Researcher: The target is a BFN domain-containing protein from Actinomycetes.

Target sequence: MREAEDMGQNMREVSVVGIRFEEPEYAPVLILHEKDGGRYVPIWIGASEAAAISLQQQGVQPGRPLTHDLVATLLETFSHPLEQVEIVGVSEGTFLAELVFEGRRVSARPSDAVAVALRTSSPVLVSREVLDEVGISLVEQGEEEVEAFREFLDQVSPDDFLGGGDAPREPGGRTS

Starting minibinder sequence: GKKTKAELIKEKAKEIAEEIKKKYKEQGYTDYVEIDLIPVFDEDGEKNYFPIVLPVPKSLRKYRD

All structures and outcomes here are computed predictions, untested by experiment.

What happens to binding if the first trial makes K23R+L37V+E46A in the binder?

Modeller: Predicted binding is roughly unchanged, so the starting design remains the current lead. Arg23 keeps lysine's salt bridge to target Glu145 and adds a hydrogen bond to the backbone of target Gln141. The shorter Val37 loses target Val17, and position 46 has no steady contact either way. The binder shifts, and gains and losses may cancel.

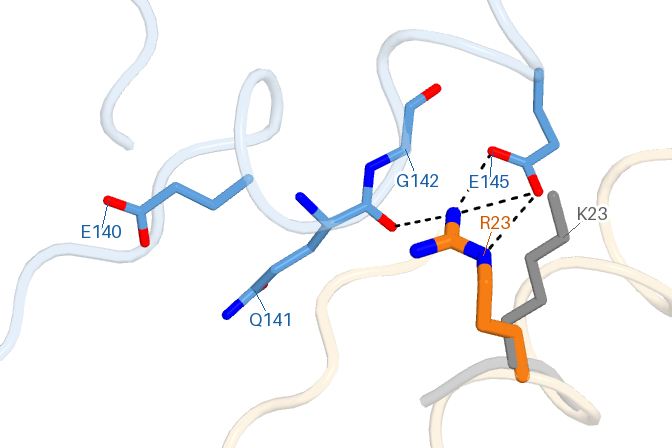
K23R near target Glu140, Gln141 and Glu145, with the old side chain gray, the new one orange and target residues blue. Here and below, any dashes link polar atoms that lie close in one sampled model; some don't hold up in repeat predictions, and the text doesn't count them.

Researcher: After I35V+Y63A, does the binder attach better?

Modeller: No, it is predicted to attach less well, with no reliable bound position. Binder Ile35 lay against target Arg20 and Tyr40, while binder Tyr63 nestled among target Val90, Phe95 and Val134 and hydrogen-bonded to Glu133. Removing that ring probably leaves a hydrophobic gap, though either replacement could contribute.

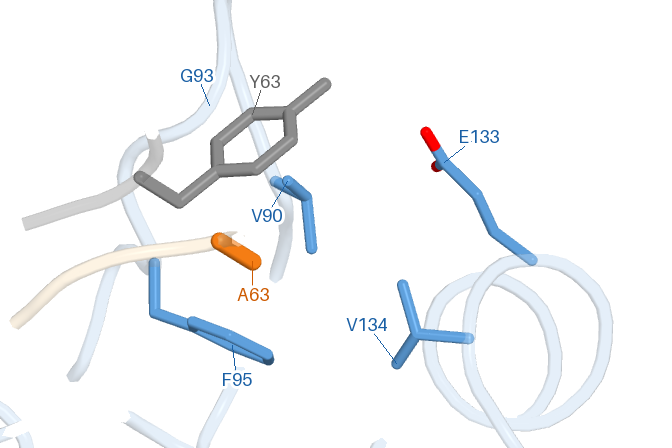
Y63A with target Val90, Phe95, Glu133 and Val134.

Researcher: Does T4S+L54M+R61N improve complementarity with the target?

Modeller: No, modelled binding worsens. Binder Arg61, in the second helix, formed salt bridges with target Glu22 and Glu25 and leaned on Trp44. Short, neutral asparagine hardly reaches that patch, a plausible cost. Methionine at 54 trades target Tyr40 for Pro42, and position 4 stays off the interface.

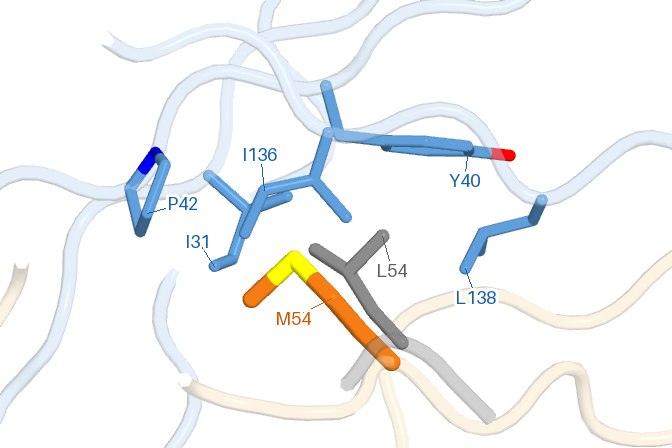
L54M with target Tyr40, Pro42, Ile136 and Leu138.

Researcher: What happens if we go with Y29Q+V33A+L54I?

Modeller: Predicted binding gets weaker. The binder's Gln29 gives up target Val139, and its Ala33 gives up target Arg20. On its second strand, Ile54 keeps target Leu138 but loses Tyr40 and Ile136. The binder shifts, and thinner packing at all these sites may be responsible.

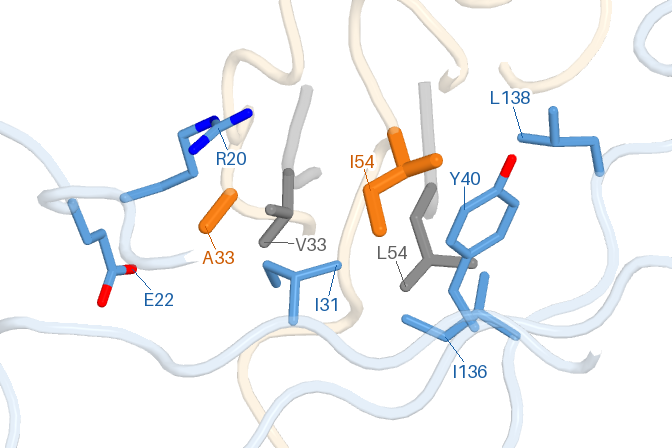
L54I and V33A with target Arg20, Glu22, Tyr40 and Leu138.

Researcher: Does the binder attach better after D42E+P55R?

Modeller: Yes, it is predicted to attach far better, and this becomes the current lead. The local contacts don't explain it: Glu42 loses aspartate's contact with target Leu153, and Arg55 only grazes target Ile136 and Val139, where proline rested on Ile136. The binder resettles, bringing its Ala13 against target Phe149, while its Asp36 exchanges a salt bridge with target Arg20 for a backbone hydrogen bond. The benefit may lie in that new seating.

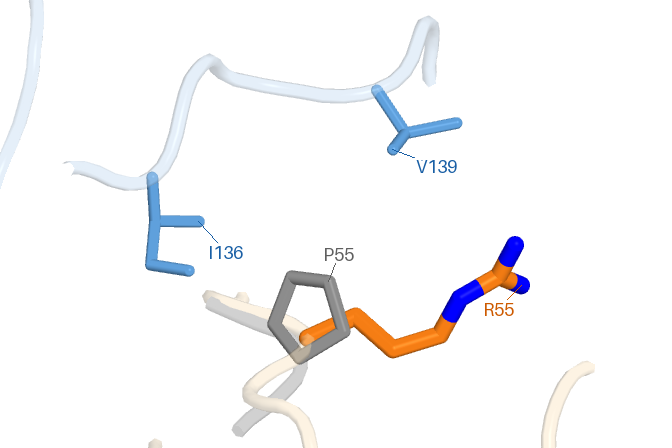
P55R with target Ile136 and Val139.

Researcher: Does L8F+D36F+L37I make the interface fit better?

Modeller: No, computed binding worsens. Binder Leu37 touched target Ile31 and Tyr40 and made a backbone hydrogen bond to Arg20. Isoleucine keeps Tyr40 and reaches target Val17 but loses the rest, perhaps because it branches closer to the backbone. The binder's Phe36 retains its backbone bond, and position 8 moves from target Pro168 to Phe152.

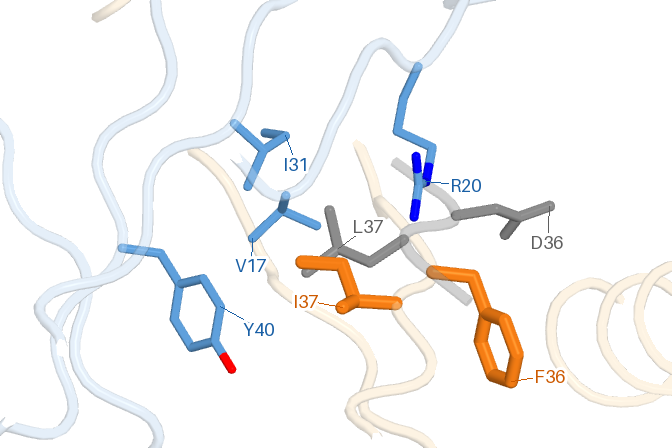
L37I and D36F with target Val17, Arg20, Ile31 and Tyr40.

Researcher: What does V53L+Y63L+R64G do to binding?

Modeller: It gets much weaker in the prediction. Leucine at 63 loses tyrosine's packing with target Val90 and Val134 and has no hydroxyl for Glu133. Glycine at 64 preserves backbone pairing with target Gly93 and Phe95 but drops arginine's hydrogen bonds to Glu92 and Thr94. Position 53 also loses its backbone bond to target Gln141. Backbone pairing alone seems insufficient for the binder's tail.

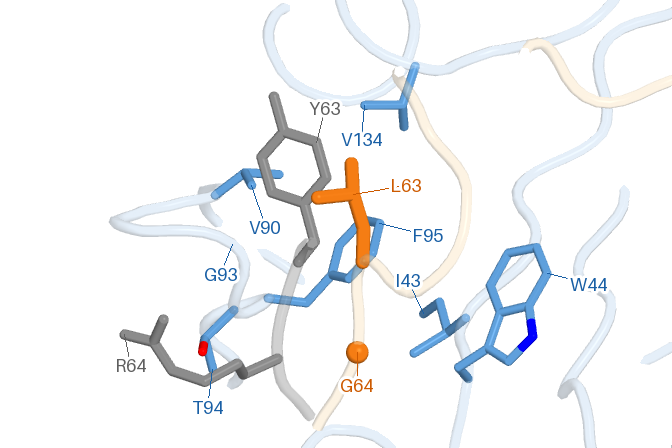
Y63L and R64G with target Trp44, Val90, Gly93, Thr94 and Phe95.

Researcher: With K12Y+P57V, is attachment better than before?

Modeller: No, it is expected to be far poorer, and no dependable arrangement emerges. Binder Lys12 lay along target Phe149 and Phe152, and binder Pro57 against target Ile136. Tyrosine might crowd the former site, or losing proline might loosen the approach to the second helix.

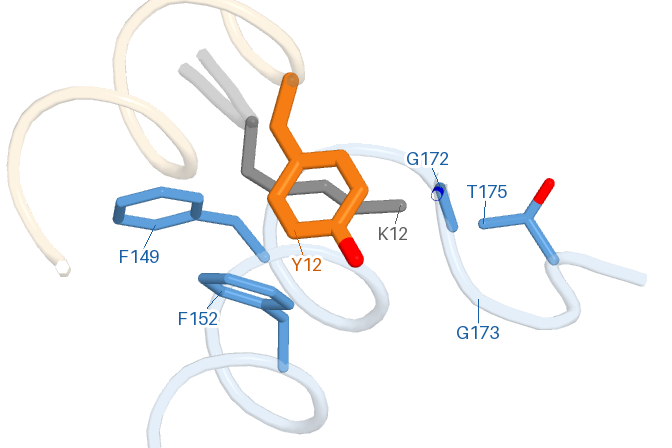
K12Y, laid onto the earlier design's pose, with target Phe149 and Phe152.

Researcher: Does L54W+R61V+D65M improve complementarity?

Modeller: No, predicted binding worsens greatly, and the binder's placement becomes uncertain. Tryptophan may be too bulky for leucine's place against target Tyr40 and Ile136. Valine cannot keep arginine's salt bridge to target Glu22, and methionine is a poor substitute for the terminal aspartate that hydrogen-bonded to target Ser111. Any of these could matter.

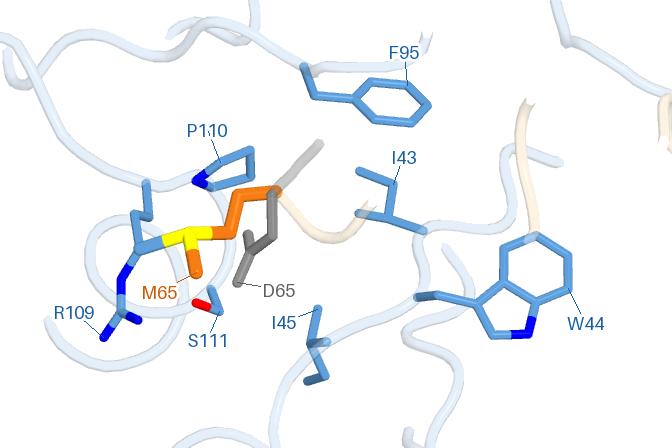
D65M with target Ile45, Arg109 and Ser111.

Researcher: What happens with K23R+V33H+R61W?

Modeller: Modelled binding gets weaker. Binder Arg23 preserves the salt bridges to target Glu144 and Glu145, and binder His33 adds a hydrogen bond to target Glu22. Tryptophan at 61 still touches target Glu22 and Trp44 but forfeits the salt bridge, suggesting that bulk cannot replace charge there.

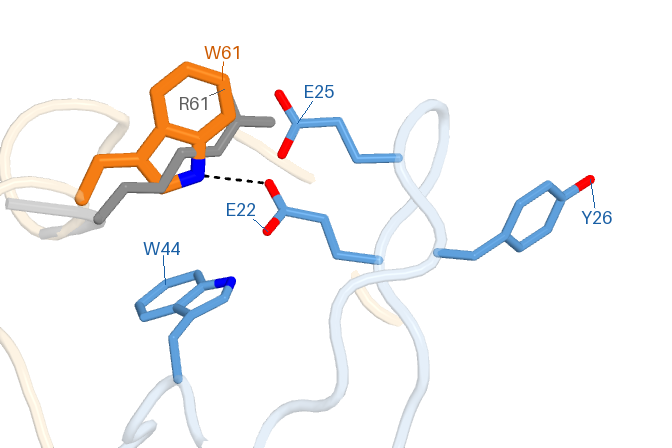
R61W with target Glu22, Glu25, Tyr26 and Trp44.

Researcher: Does the binder hold on better after A13F+I20Y+Y24H?

Modeller: No, it is predicted to hold less well. Along its first helix, position 13 still meets target Phe149, but positions 20 and 24 leave target Gln141 for Glu143. The binder moves, and its Ile9 trades target Phe149 and Leu153 for Phe152. The added rings may displace the helix.

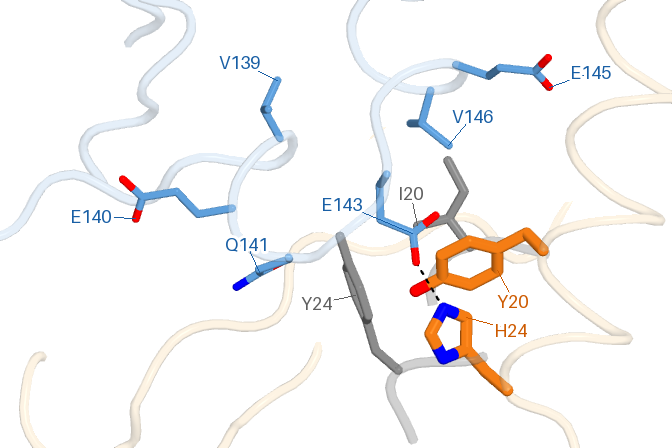
I20Y and Y24H with target Gln141, Glu143, Glu145 and Val146.

Researcher: Is the fit improved by E15D+V33T+I38P?

Modeller: No, computed binding worsens, for no reason evident in the contacts. Binder Thr33 adds a hydrogen bond to target Glu22, proline at 38 sits more closely against target Arg20, and position 15 remains uninvolved. Aspartate's poor helix propensity or proline's rigidity could carry a hidden cost.

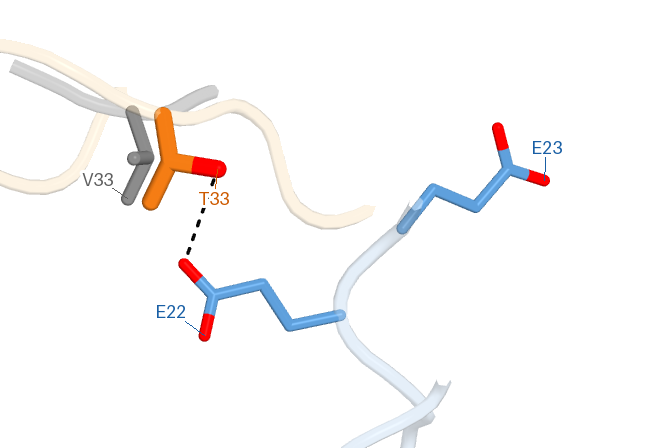
V33T with target Glu22 and Glu23.

Researcher: What happens to binding with I16M+E19K+K23T?

Modeller: Little changes in the prediction, and the current lead stays. Methionine at 16 covers target Glu145 and Phe149 as isoleucine did. E19K removes a negative charge near target Glu145, while K23T sacrifices salt bridges to target Glu144 and Glu145. Less repulsion may offset less attraction.

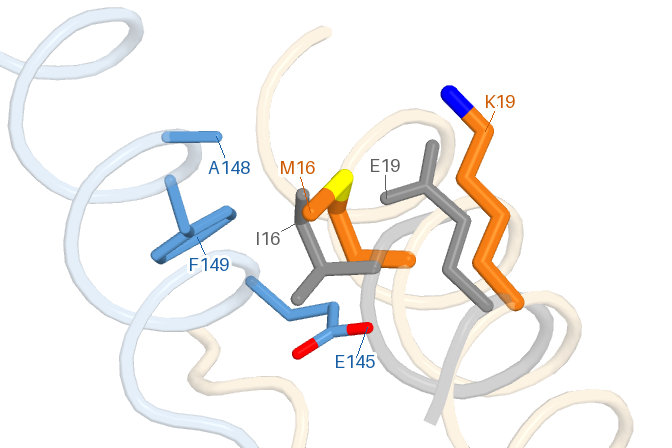
I16M and E19K with target Glu145, Ala148 and Phe149.

Researcher: After E15P+D65E, does the binder attach better?

Modeller: No, it is predicted to attach far less well. Binder Glu65 keeps the hydrogen bonds to target Ser111, but its longer side chain brings negative charge near target Glu49. Position 15 still has no steady contact, yet proline could disrupt the first helix. The binder shifts, and either replacement could be the cause.

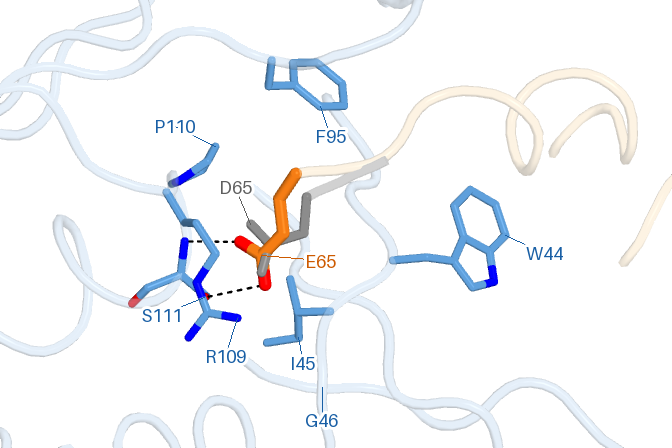
D65E with target Ile45, Arg109, Pro110 and Ser111.

Researcher: Does P57T+R64H improve complementarity?

Modeller: No, modelled binding worsens sharply, leaving no trustworthy bound structure. Threonine removes the rigid proline beside target Ile136, and histidine may be too short to reproduce arginine's hydrogen bonds to target Thr94 and the Glu92 backbone.

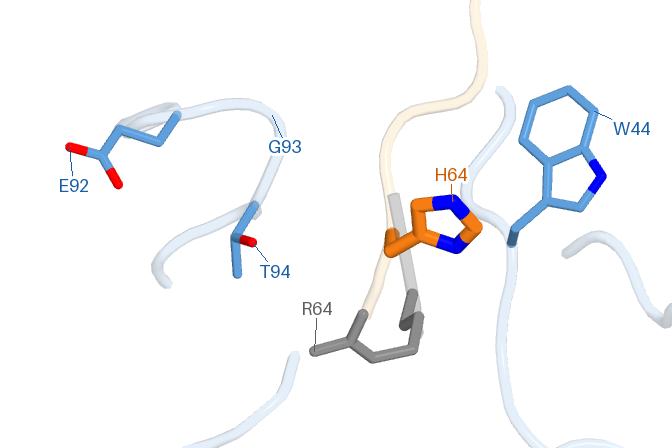
R64H with target Trp44, Glu92, Gly93 and Thr94.

Researcher: What if we go with V56P+P57E+R64Y?

Modeller: Predicted binding gets much weaker, and the binder cannot be placed reliably. Its Val56 and Pro57 covered target Pro42, Trp44 and Ile136. Proline at 56 could distort the strand, glutamate seems ill suited to that nonpolar surface, and tyrosine at 64 may miss arginine's polar partners.

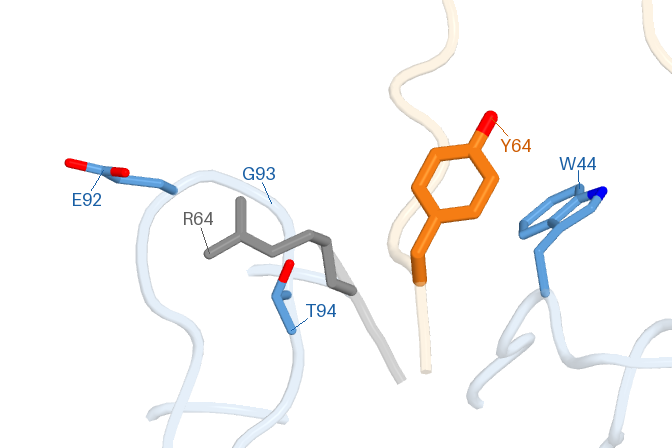
R64Y with target Trp44, Glu92, Gly93 and Thr94.

Researcher: Is attachment better after L8Y+Y24P+L37A?

Modeller: No, it is expected to be weaker. Tyrosine at 8 adds contact with target Phe152, but proline at 24 loses the hydrogen bond to target Gln141 and may strain the helix. Binder Ala37 only brushes target Arg20 and Ile31 and no longer reaches Tyr40. The losses apparently outweigh the gain.

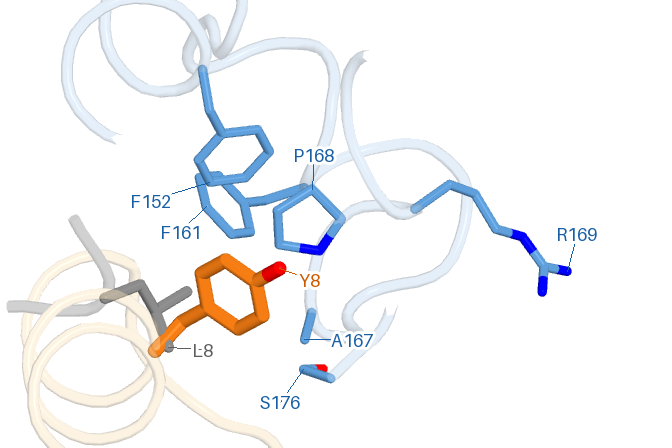
L8Y with target Phe152, Phe161 and Pro168.

Researcher: Does E26A+T30N+K47D improve the fit with the target?

Modeller: Yes, predicted binding improves, and this becomes the current lead. None of these positions, 26 in the first helix and the others in loops, steadily touches the target before or after, so the effect is probably indirect. Elsewhere, binder Ile38 gains a backbone hydrogen bond to target Arg20, and binder Phe41 meets target Gln58. No single replacement can be credited.

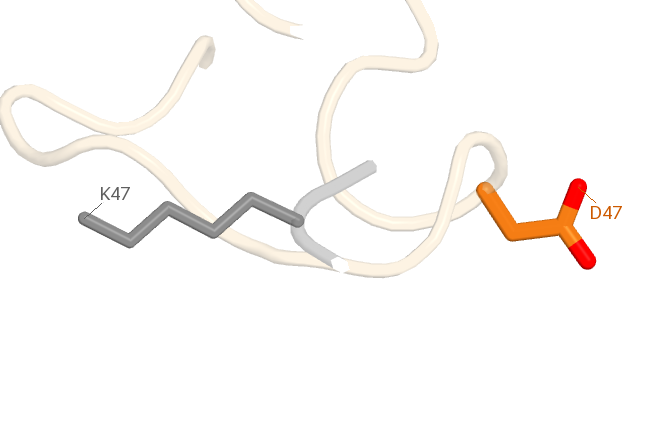
K47D, with the old binder laid onto the new pose and no target residue close enough to draw.

Researcher: Which design is best overall?

Modeller: The one carrying D42E+P55R and E26A+T30N+K47D, which is predicted to bind far better than the start, with a confidently modelled interface.

Final sequence: GKKTKAELIKEKAKEIAEEIKKKYKAQGYNDYVEIDLIPVFEEDGEDNYFPIVLRVPKSLRKYRD

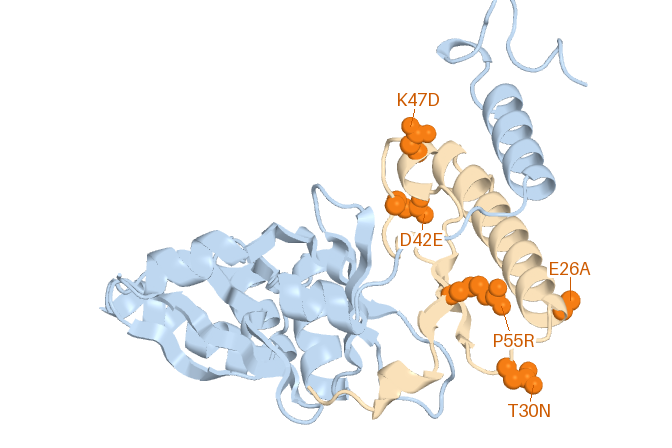
The final complex, with the target pale blue, the binder pale orange and side chains that differ from the start as orange spheres.

Researcher: What does this target want from a binder?

Modeller: The predictions favor nonpolar packing combined with a few well-placed polar groups, though replacements always came together, so each preference is an inference.

In the binder's tail, they favor Tyr63, whose ring meets target Val90, Phe95 and Val134 while it hydrogen-bonds to Glu133. Next come a long hydrogen-bond donor, Arg64, for target Glu92 and Thr94, and a short acceptor, Asp65, for target Ser111. Just upstream, binder Arg61 supplies positive charge for target Glu22 and a long chain for Trp44.

In the middle, the binder's Leu37 and Leu54 suit target Ile31 and Tyr40, with backbone hydrogen bonds from positions 37 and 38 to target Arg20. Its Val56, Pro57 and Leu60 cover the surface around target Trp44 and Ile136. On the first helix, Ile9, Lys12, the small Ala13 and Ile16 surround target Phe149, while Lys23 pairs with target Glu145 but appears replaceable.

The predictions argue against shrinking binder Tyr63 or Arg64, neutralizing Arg61, reshaping Leu54, lengthening Asp65, or adding proline or bulky rings to the first helix. Every trial that replaces Pro57 loses a reliable bound position. What they favor is keeping these anchors and varying the positions around them, which have little direct contact but may influence how the binder sits.